# What suits a helical binder on the strands of IF-2?

What does the binder cover? It covers a ridged face of β-strands and nearby loops, where greasy side chains sit among charged ones and glycines leave open patches. The target is a bacterial domain of translation initiation factor IF-2, a protein that helps start protein synthesis. Everything here, structures and outcomes alike, is a model's prediction; no experiment has tested it.

Target sequence: MKIIHTGVGAITESDIILASASNAIVIGFNVRPDGNAKSTAEAENVDIRLHRIIYKVIDEIEAAMKGMLDPEYEEKVIGQVEVRQTFKVSKIGTIAGGYVTEGTITRDSGLRLIRDGVVIFEGEVDVLKRFKDDVKEVSQGYECGITIKKYNDIREGDILEAFVMQEIERT

Starting binder: NGEREELLREFREFGERLVEEAKDPRMSRRERRERLFFFLTMYGFVSDVLGFDEELERIKDELEAKLEELVRQ

Backbone model:
């Protein structure tokens, strides 16, 4: 990791042009891009990251260094479901009725079951239903019925964190 | 047999809880409609398990009607 340039004050268009030419990320600490800088960053595909807390900046630098070493894939959390009802049925297991509190859940999602802040199990969605239909996805603000492949210890109050594996593009 | 009776009891209790929640005058029509959809979603699962079951259908019809009435408020 090398710092190409540092500055004080707002992020300017010239900062973005330098970052574009150098394939660098622009990190702002308690500052904002001016109007021209924002437009130019979008046009040049320059990544601008804004932070108020220096610990966040340190965390992002560490993650970038680790990510640059190897992974073509990263896990992306796409949603969160709060389990509000369960039904236990011996032939099919436990059916969880839940509410999507953030993002989306999809039929192809990986799931992390979190209980009292602790990850209890990691697996995959088995069935995802809304009303009478098997559905591909359910968005925030809606209820759904869920079963988890090969896992039945689902309880009211559990949080299901939905994730996908997403390839990181490097250019 | 015993699992069927337990499932029907749990389903009735679930639906009754949703009806009671939907009676809250502070709840929006959208929130009440989502309670109805949640009820019918879980009915779908229970119905898939039990197949045609007269008691299940009576419970579903009764509680669906109550939820529909509350949505219309």
């Amino acid at each position: 990791m090398k710092i190409i340039h540092t500055g004080v004050g707002a992020i300017t268009e010239s900062d973005i042009i330098l970052a574009s030419a150098s394939n660098a990320i622009v990190i702002g600490f308690n500052v904002r891009p001016d109007g021209n800088a924002k437009s130019t960053a979008e046009a040049e595909n320059v990544d601008i990251r804004l932070h108020r807390i220096i610990y966040k900046v340190i965390d992002e630098i560490e993650a970038a260094m680790k990510g640059m070493l190897d992974p073509e894939y990263e896990e992306k959390v796409i949603g969160q479901v709060e389990v509000r009802q369960t039904f236990k049925v011996s032939k099919i297991g436990t059916i969880a009725g839940g509410y999507v509190t953030e993002g989306t859940i999809t039929r192809d999602s990986g799931l992390r079951l979190i209980r009292d802040g602790v990850v209890i199990f990691e697996g995959e969605v088995d069935v995802l239903k809304r009303f009478k239909d098997d559905v591909k996805e359910v968005s925030q603000g809606y209820e759904c019925g869920i079963t988890i492949k090969k896992y039945n210890d689902i309880r009211e109050g559990d949080i299901l964190e939905a994730f996908v594996m997403q390839e990181i593009e490097r250019t | 047999n015993g699992e069927r009776e337990e499932l029907l009891r749990e389903f009735r209790e679930f639906g009754e809880r949703l009806v009671e929640e939907a009676k809250d005058p502070r709840m929006s029509r959208r929130e009440r409609r989502e309670r109805l959809f949640f009820f019918l979603t879980m009915y779908g699962f229970v119905s898939d398990v039990l197949g045609f079951d007269e008691e299940l259908e009576r419970i579903k019809d009764e509680l669906e009607a109550k939820l529909e009435e509350l949505v219309r408020q």

How does the binder sit? Two of its helices face the target. On helix 1, F11 and F14 lie against target F87. On helix 2, F38, T41, M42 and F45 run across target strands from G97 to K129 and C144.

## T41I

What if T41, mid-helix 2, becomes isoleucine? The threonine touches target K129, R130 and C144 and hydrogen-bonds to the backbone of F131.

The mutation is predicted to bind much more tightly, and T41I is carried forward as the best design so far. I41 gives up the hydrogen bond but lies against target F131, E143 and C144. Its larger greasy surface probably repays the loss.

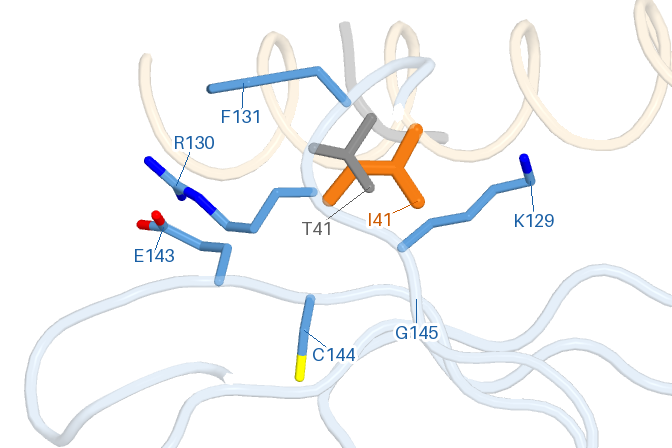
T41I, with the old side chain gray, the new one orange and target residues K129, R130, F131, E143, C144 and G145 blue. These views use one predicted model apiece and draw its polar contacts as dashes; only those that persist from model to model count as bonds in the text.

## D48S

Does D48, further along helix 2, need its charge? It forms a salt bridge with target K129 but also sits near the like-charged D134.

Serine is computed to be neutral, so D48 stays. S48 keeps a hydrogen bond to K129, and easing the repulsion from D134 may offset the lost salt bridge.

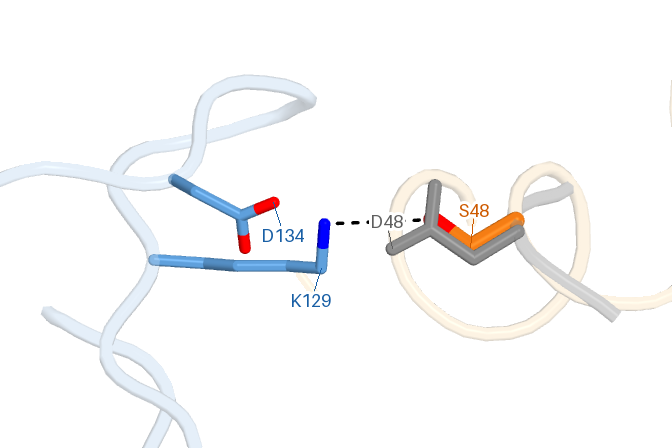
D48S beside target residues K129 and D134.

## E6K, F14W and R35D

Can three positions change together? On helix 1, E6 hydrogen-bonds to target S90 and F14 lies against F87; on helix 2, R35 only grazes Q85.

The trio is predicted to bind much more weakly and is dropped. K6 and D35 have no lasting contact, and W14 merely brushes Q85. Losing the F14 contact with F87 may matter, but the trial cannot separate the three mutations.

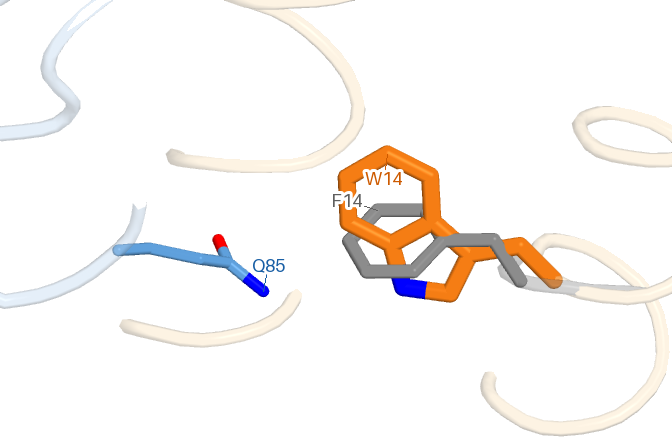
F14W near target residue Q85, with the old binder laid onto the new pose.

## L18R

Would a long, charged side chain help at L18, near the end of helix 1, where leucine just reaches target Q85?

It is computed to be unfavorable, and L18 is kept. R18 does rest on Q85, yet elsewhere binder L7 and E10 leave V89 and F11 leaves F87. One new contact probably does not make up for those losses.

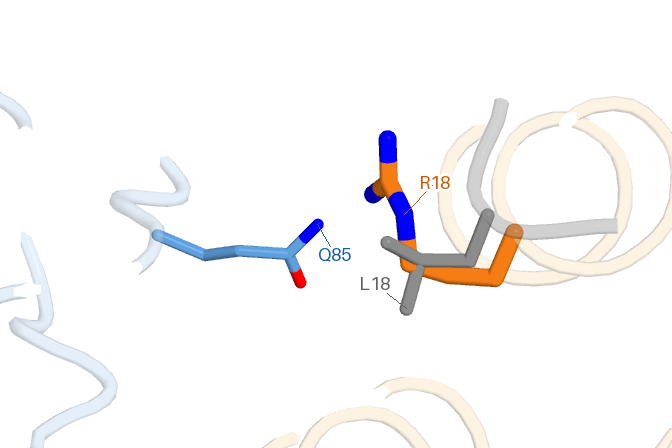
L18R beside target residue Q85.

## R32K

What does R32 contribute, given that this helix 2 residue has no lasting contact with the target?

Lysine leaves the predicted binding essentially unchanged, so the best design so far stands. K32 makes no contact either, and it keeps the positive charge, which fits the flat result.

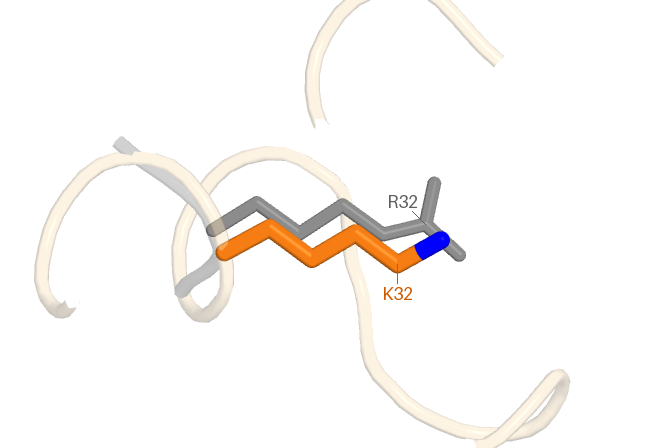
R32K, with no target residue close enough to be drawn.

## L18N, E21K and L40N

Can the edges of the interface turn more polar? L18 and E21 on helix 1 both skim target Q85, while L40 on helix 2 skims F131 and K132.

Together these mutations are predicted to bind more weakly, and they are not kept. N18 gains a hydrogen bond to Q85, K21 touches nothing lasting, and N40 still only skims its neighbors. Replacing two greasy leucines with polar asparagines may be costly, though neither is tested alone here.

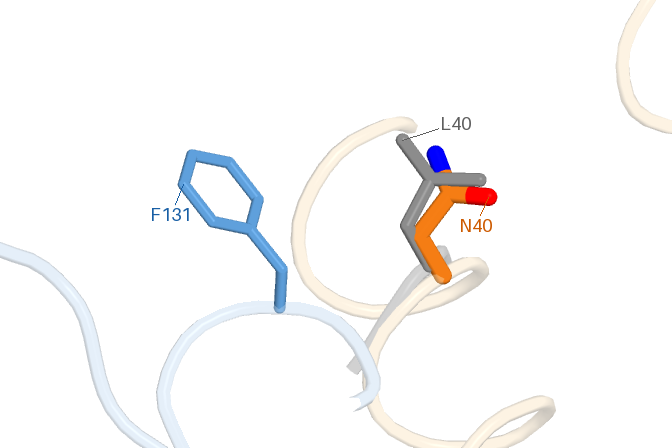
L40N beside target residue F131.

## E3D, E34W and I41Y

Do bigger side chains on helix 2 grip better? E34 has a salt bridge with target R84 but lies near the like-charged E143; I41 covers F131, E143 and C144. On helix 1, E3 pairs with K91 and is shortened to aspartate.

The combination is computed to be strongly unfavorable and goes no further. D3 keeps its salt bridge, W34 spreads over R84, Q85, G97, G98 and E143, and Y41 adds hydrogen bonds to R130 and the backbone of E143. These richer contacts do not explain the result, although F11 leaves F87 and R17 loses its hydrogen bonds to Q85 and the backbone of T86.

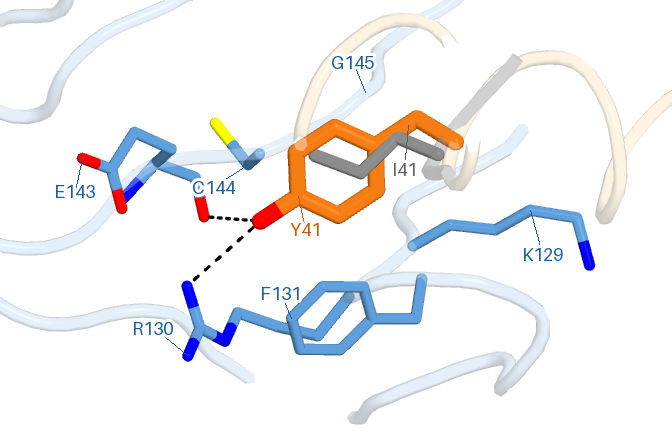
I41Y with target residues K129, R130, F131, E143, C144 and G145.

## F37L, F38H and F45A

How much do three helix 2 phenylalanines matter? F37 meets target F131 and E143; F38 meets R84, Q85, G97, G98 and E143; F45 meets I95, V127, K129, G145 and T147.

Changing all three is predicted to bind much more weakly, so all are retained. L37 keeps its neighbors, and H38 shifts to Q85 and F87. A45 only grazes I92, I95 and K129, perhaps because alanine is too small to fill the space, but the blame cannot be divided.

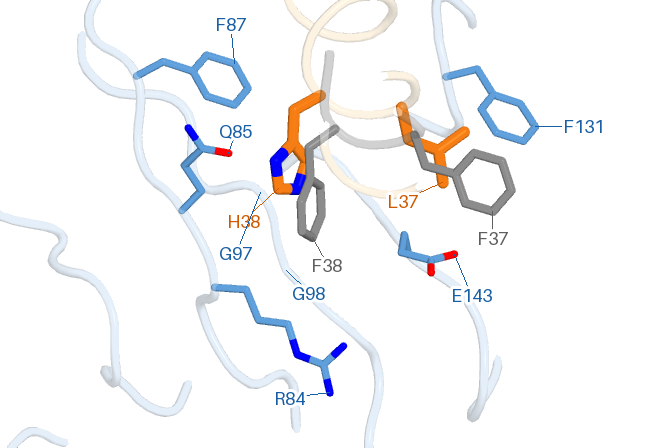
F37L and F38H with target residues R84, Q85, F87, G97, G98, F131 and E143.

## L40V

Does L40, skimming target F131 and K132, need its full length?

Valine is computed to be about equal, and leucine remains. V40 rests on F131, and a swap between two greasy side chains of similar size plausibly changes little.

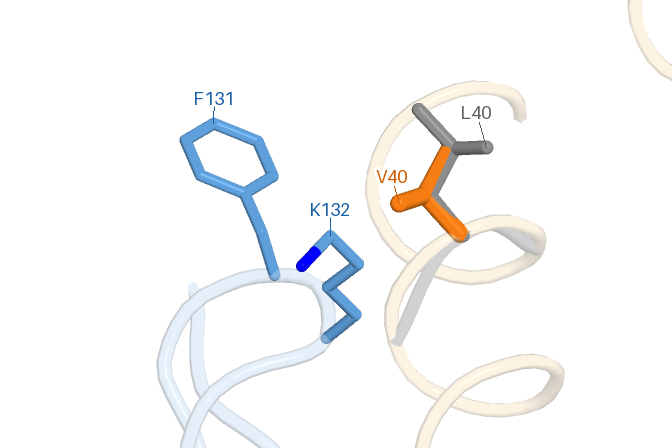
L40V beside target residues F131 and K132.

## F11L, Y43D and F45E

What if two phenylalanines and a tyrosine are replaced? F11 on helix 1 lies against target F87; on helix 2, Y43 brushes K132 and F45 covers I95, V127, K129, G145 and T147.

The set is predicted to bind much more weakly and is set aside. L11 loses its hold on F87, D43 still brushes K132, and E45 sits against I92, I95 and K129. A charge beside two isoleucines is a likely burden, though not a proven sole cause.

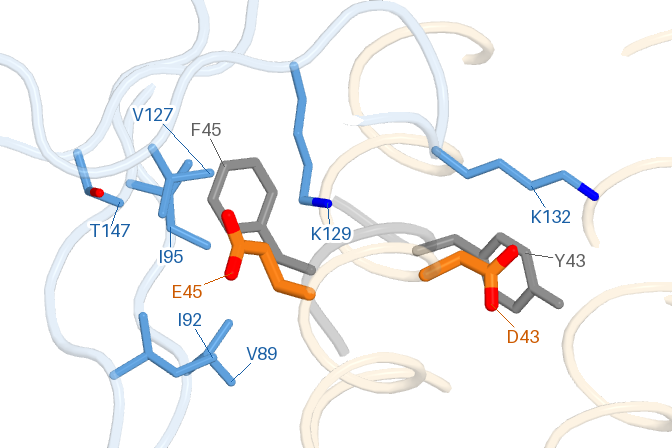
Y43D and F45E with target residues V89, I92, I95, V127, K129, K132 and T147.

## F45M

Can a flexible, greasy methionine replace F45 by itself, where phenylalanine touches target I95, V127, K129, G145 and T147?

It is computed to be strongly unfavorable, and F45 stays. M45 holds I95, V127 and K129 but loses G145 and T147. Greasiness alone seems insufficient; the broad aromatic ring probably suits this site better.

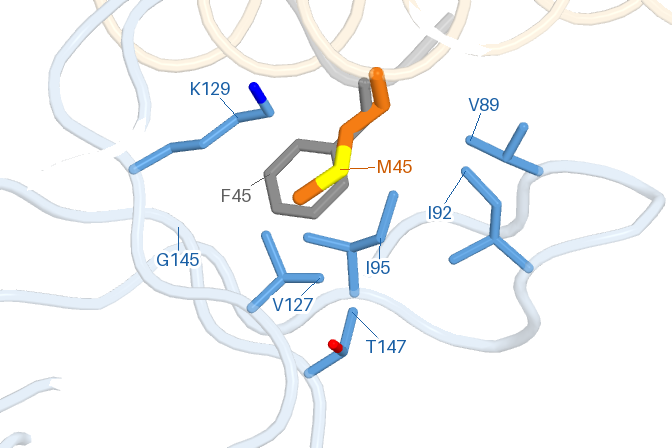
F45M with target residues V89, I92, I95, V127, K129, G145 and T147.

## F37N, F38I and F52Y

Could less aromatic bulk work beside F45? F37 meets target F131 and E143, and F38 meets R84, Q85, G97, G98 and E143. F52, in a loop, touches no target residue.

This trio is predicted to bind more tightly and becomes the best design so far, still carrying I41. N37 keeps both neighbors and adds a hydrogen bond to E143, while I38 keeps Q85, G97 and E143. Y52 remains clear of the target. The polar match at E143 may help, but credit belongs to the group.

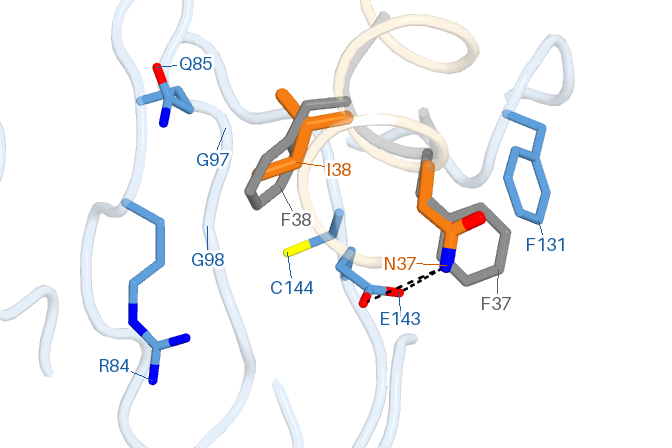
F37N and F38I with target residues R84, Q85, G97, G98, F131, E143 and C144.

## N37F, I38F and I41T

What if the original residues return at three helix 2 positions? N37 touches target F131 and hydrogen-bonds to E143, I38 covers Q85, G97 and E143, and I41 covers F131, E143 and C144.

The reversal is computed to be strongly unfavorable and is rejected. F37 now only grazes R130 and F131, F38 keeps G97 and E143, and T41 regains its hydrogen bond to the backbone of F131. Lost greasy contact at position 41 may contribute, in line with the T41I trial, but the three effects are mixed.

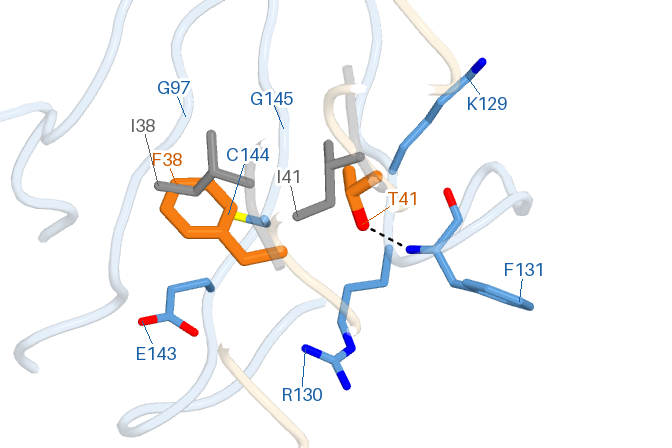
I38F and I41T with target residues G97, K129, R130, F131, E143, C144 and G145.

## E6R, L18F and F45M

Does methionine at position 45 fare differently in this new setting, alongside two helix 1 mutations? E6 hydrogen-bonds to target S90, L18 rests on Q85, and F45 spans I95, V127, K129, G145 and T147.

The group is predicted to bind more weakly and is not adopted. R6 only brushes S90, F18 still rests on Q85, and M45 loses T147. Poorer filling by methionine is a plausible contributor, not an isolated one.

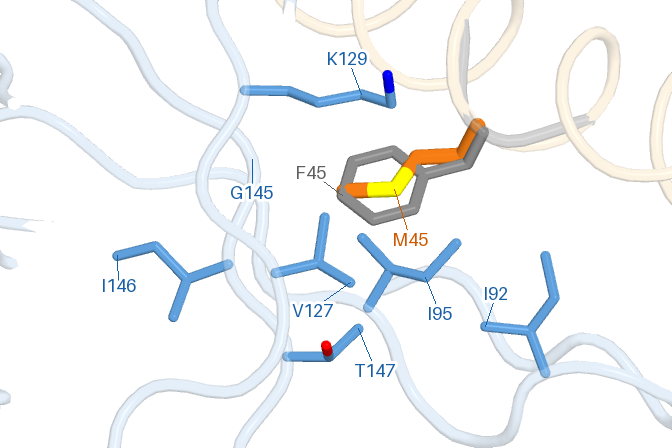
F45M with target residues I92, I95, V127, K129, G145, I146 and T147.

## R30Q

Is R30, at the start of helix 2, worth its contact and hydrogen bond with target Y99?

Glutamine is computed to make no real difference, so R30 is left in place. Q30 has no lasting contact with the target, which suggests that the Y99 interaction adds little.

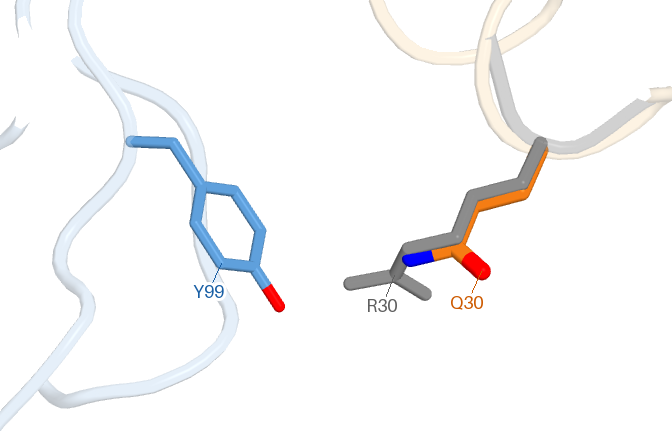
R30Q beside target residue Y99.

## L7M, E10W and F14A

Can helix 1 trade polar contacts for greasy ones? L7 grazes target V89; E10 touches V89 and hydrogen-bonds to S90 and its backbone; F14 covers Q85 and F87.

The exchange is predicted to bind much more weakly and is discarded. M7 reaches V89 and K91, and W10 covers F87 and V89 but loses both hydrogen bonds. A14 touches nothing lasting, probably because it is so small, though its share of the loss is unknown.

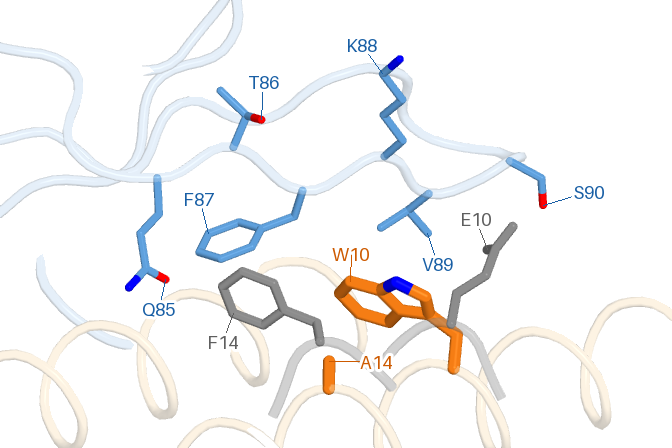
E10W and F14A with target residues Q85, T86, F87, K88, V89 and S90.

## Which design leads, and what does this target want?

The overall best is the design with T41I, F37N, F38I and F52Y, predicted to bind much more tightly than the start.

Final binder: NGEREELLREFREFGERLVEEAKDPRMSRRERRERLNIFLIMYGFVSDVLGYDEELERIKDELEAKLEELVRQ

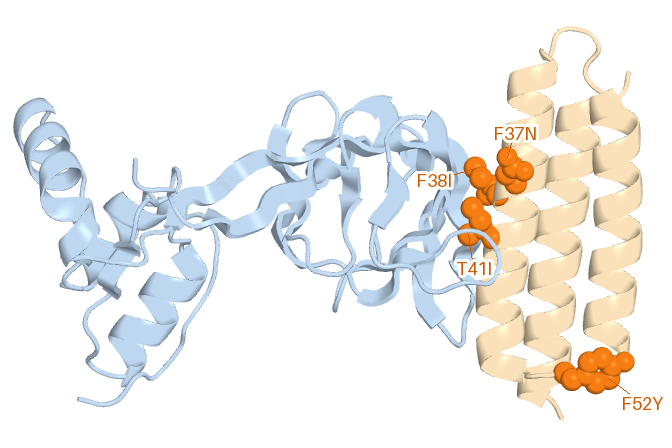
The whole final complex, with the target pale blue, the binder pale orange and side chains that differ from the start shown as orange spheres.

Which positions carry the interface? The predictions favor a greasy center on helix 2. Position 45 has the clearest demand: phenylalanine, against target I95, V127, K129, G145 and T147. Methionine fails there alone, and alanine, glutamate and methionine all appear in losing groups. Position 41 favors isoleucine over threonine beside F131, E143 and C144; tyrosine there was tried only within a losing group.

What belongs around that center? Asparagine at 37 and isoleucine at 38 are favored as a pair, with F52Y along for the ride and no way to split the credit. On helix 1, keeping F11 and F14 against F87, and E6 and E10 near S90, is the cautious choice, since their replacements were tested only in losing groups. L18 is better left greasy than made arginine.

Where is there freedom? D48S, R32K, L40V and R30Q each change little in the predictions. What should be avoided? Chiefly, shrinking or charging position 45, and assuming that more contacts mean tighter binding: the group with W34 and Y41 gains many and is still predicted to bind much more weakly.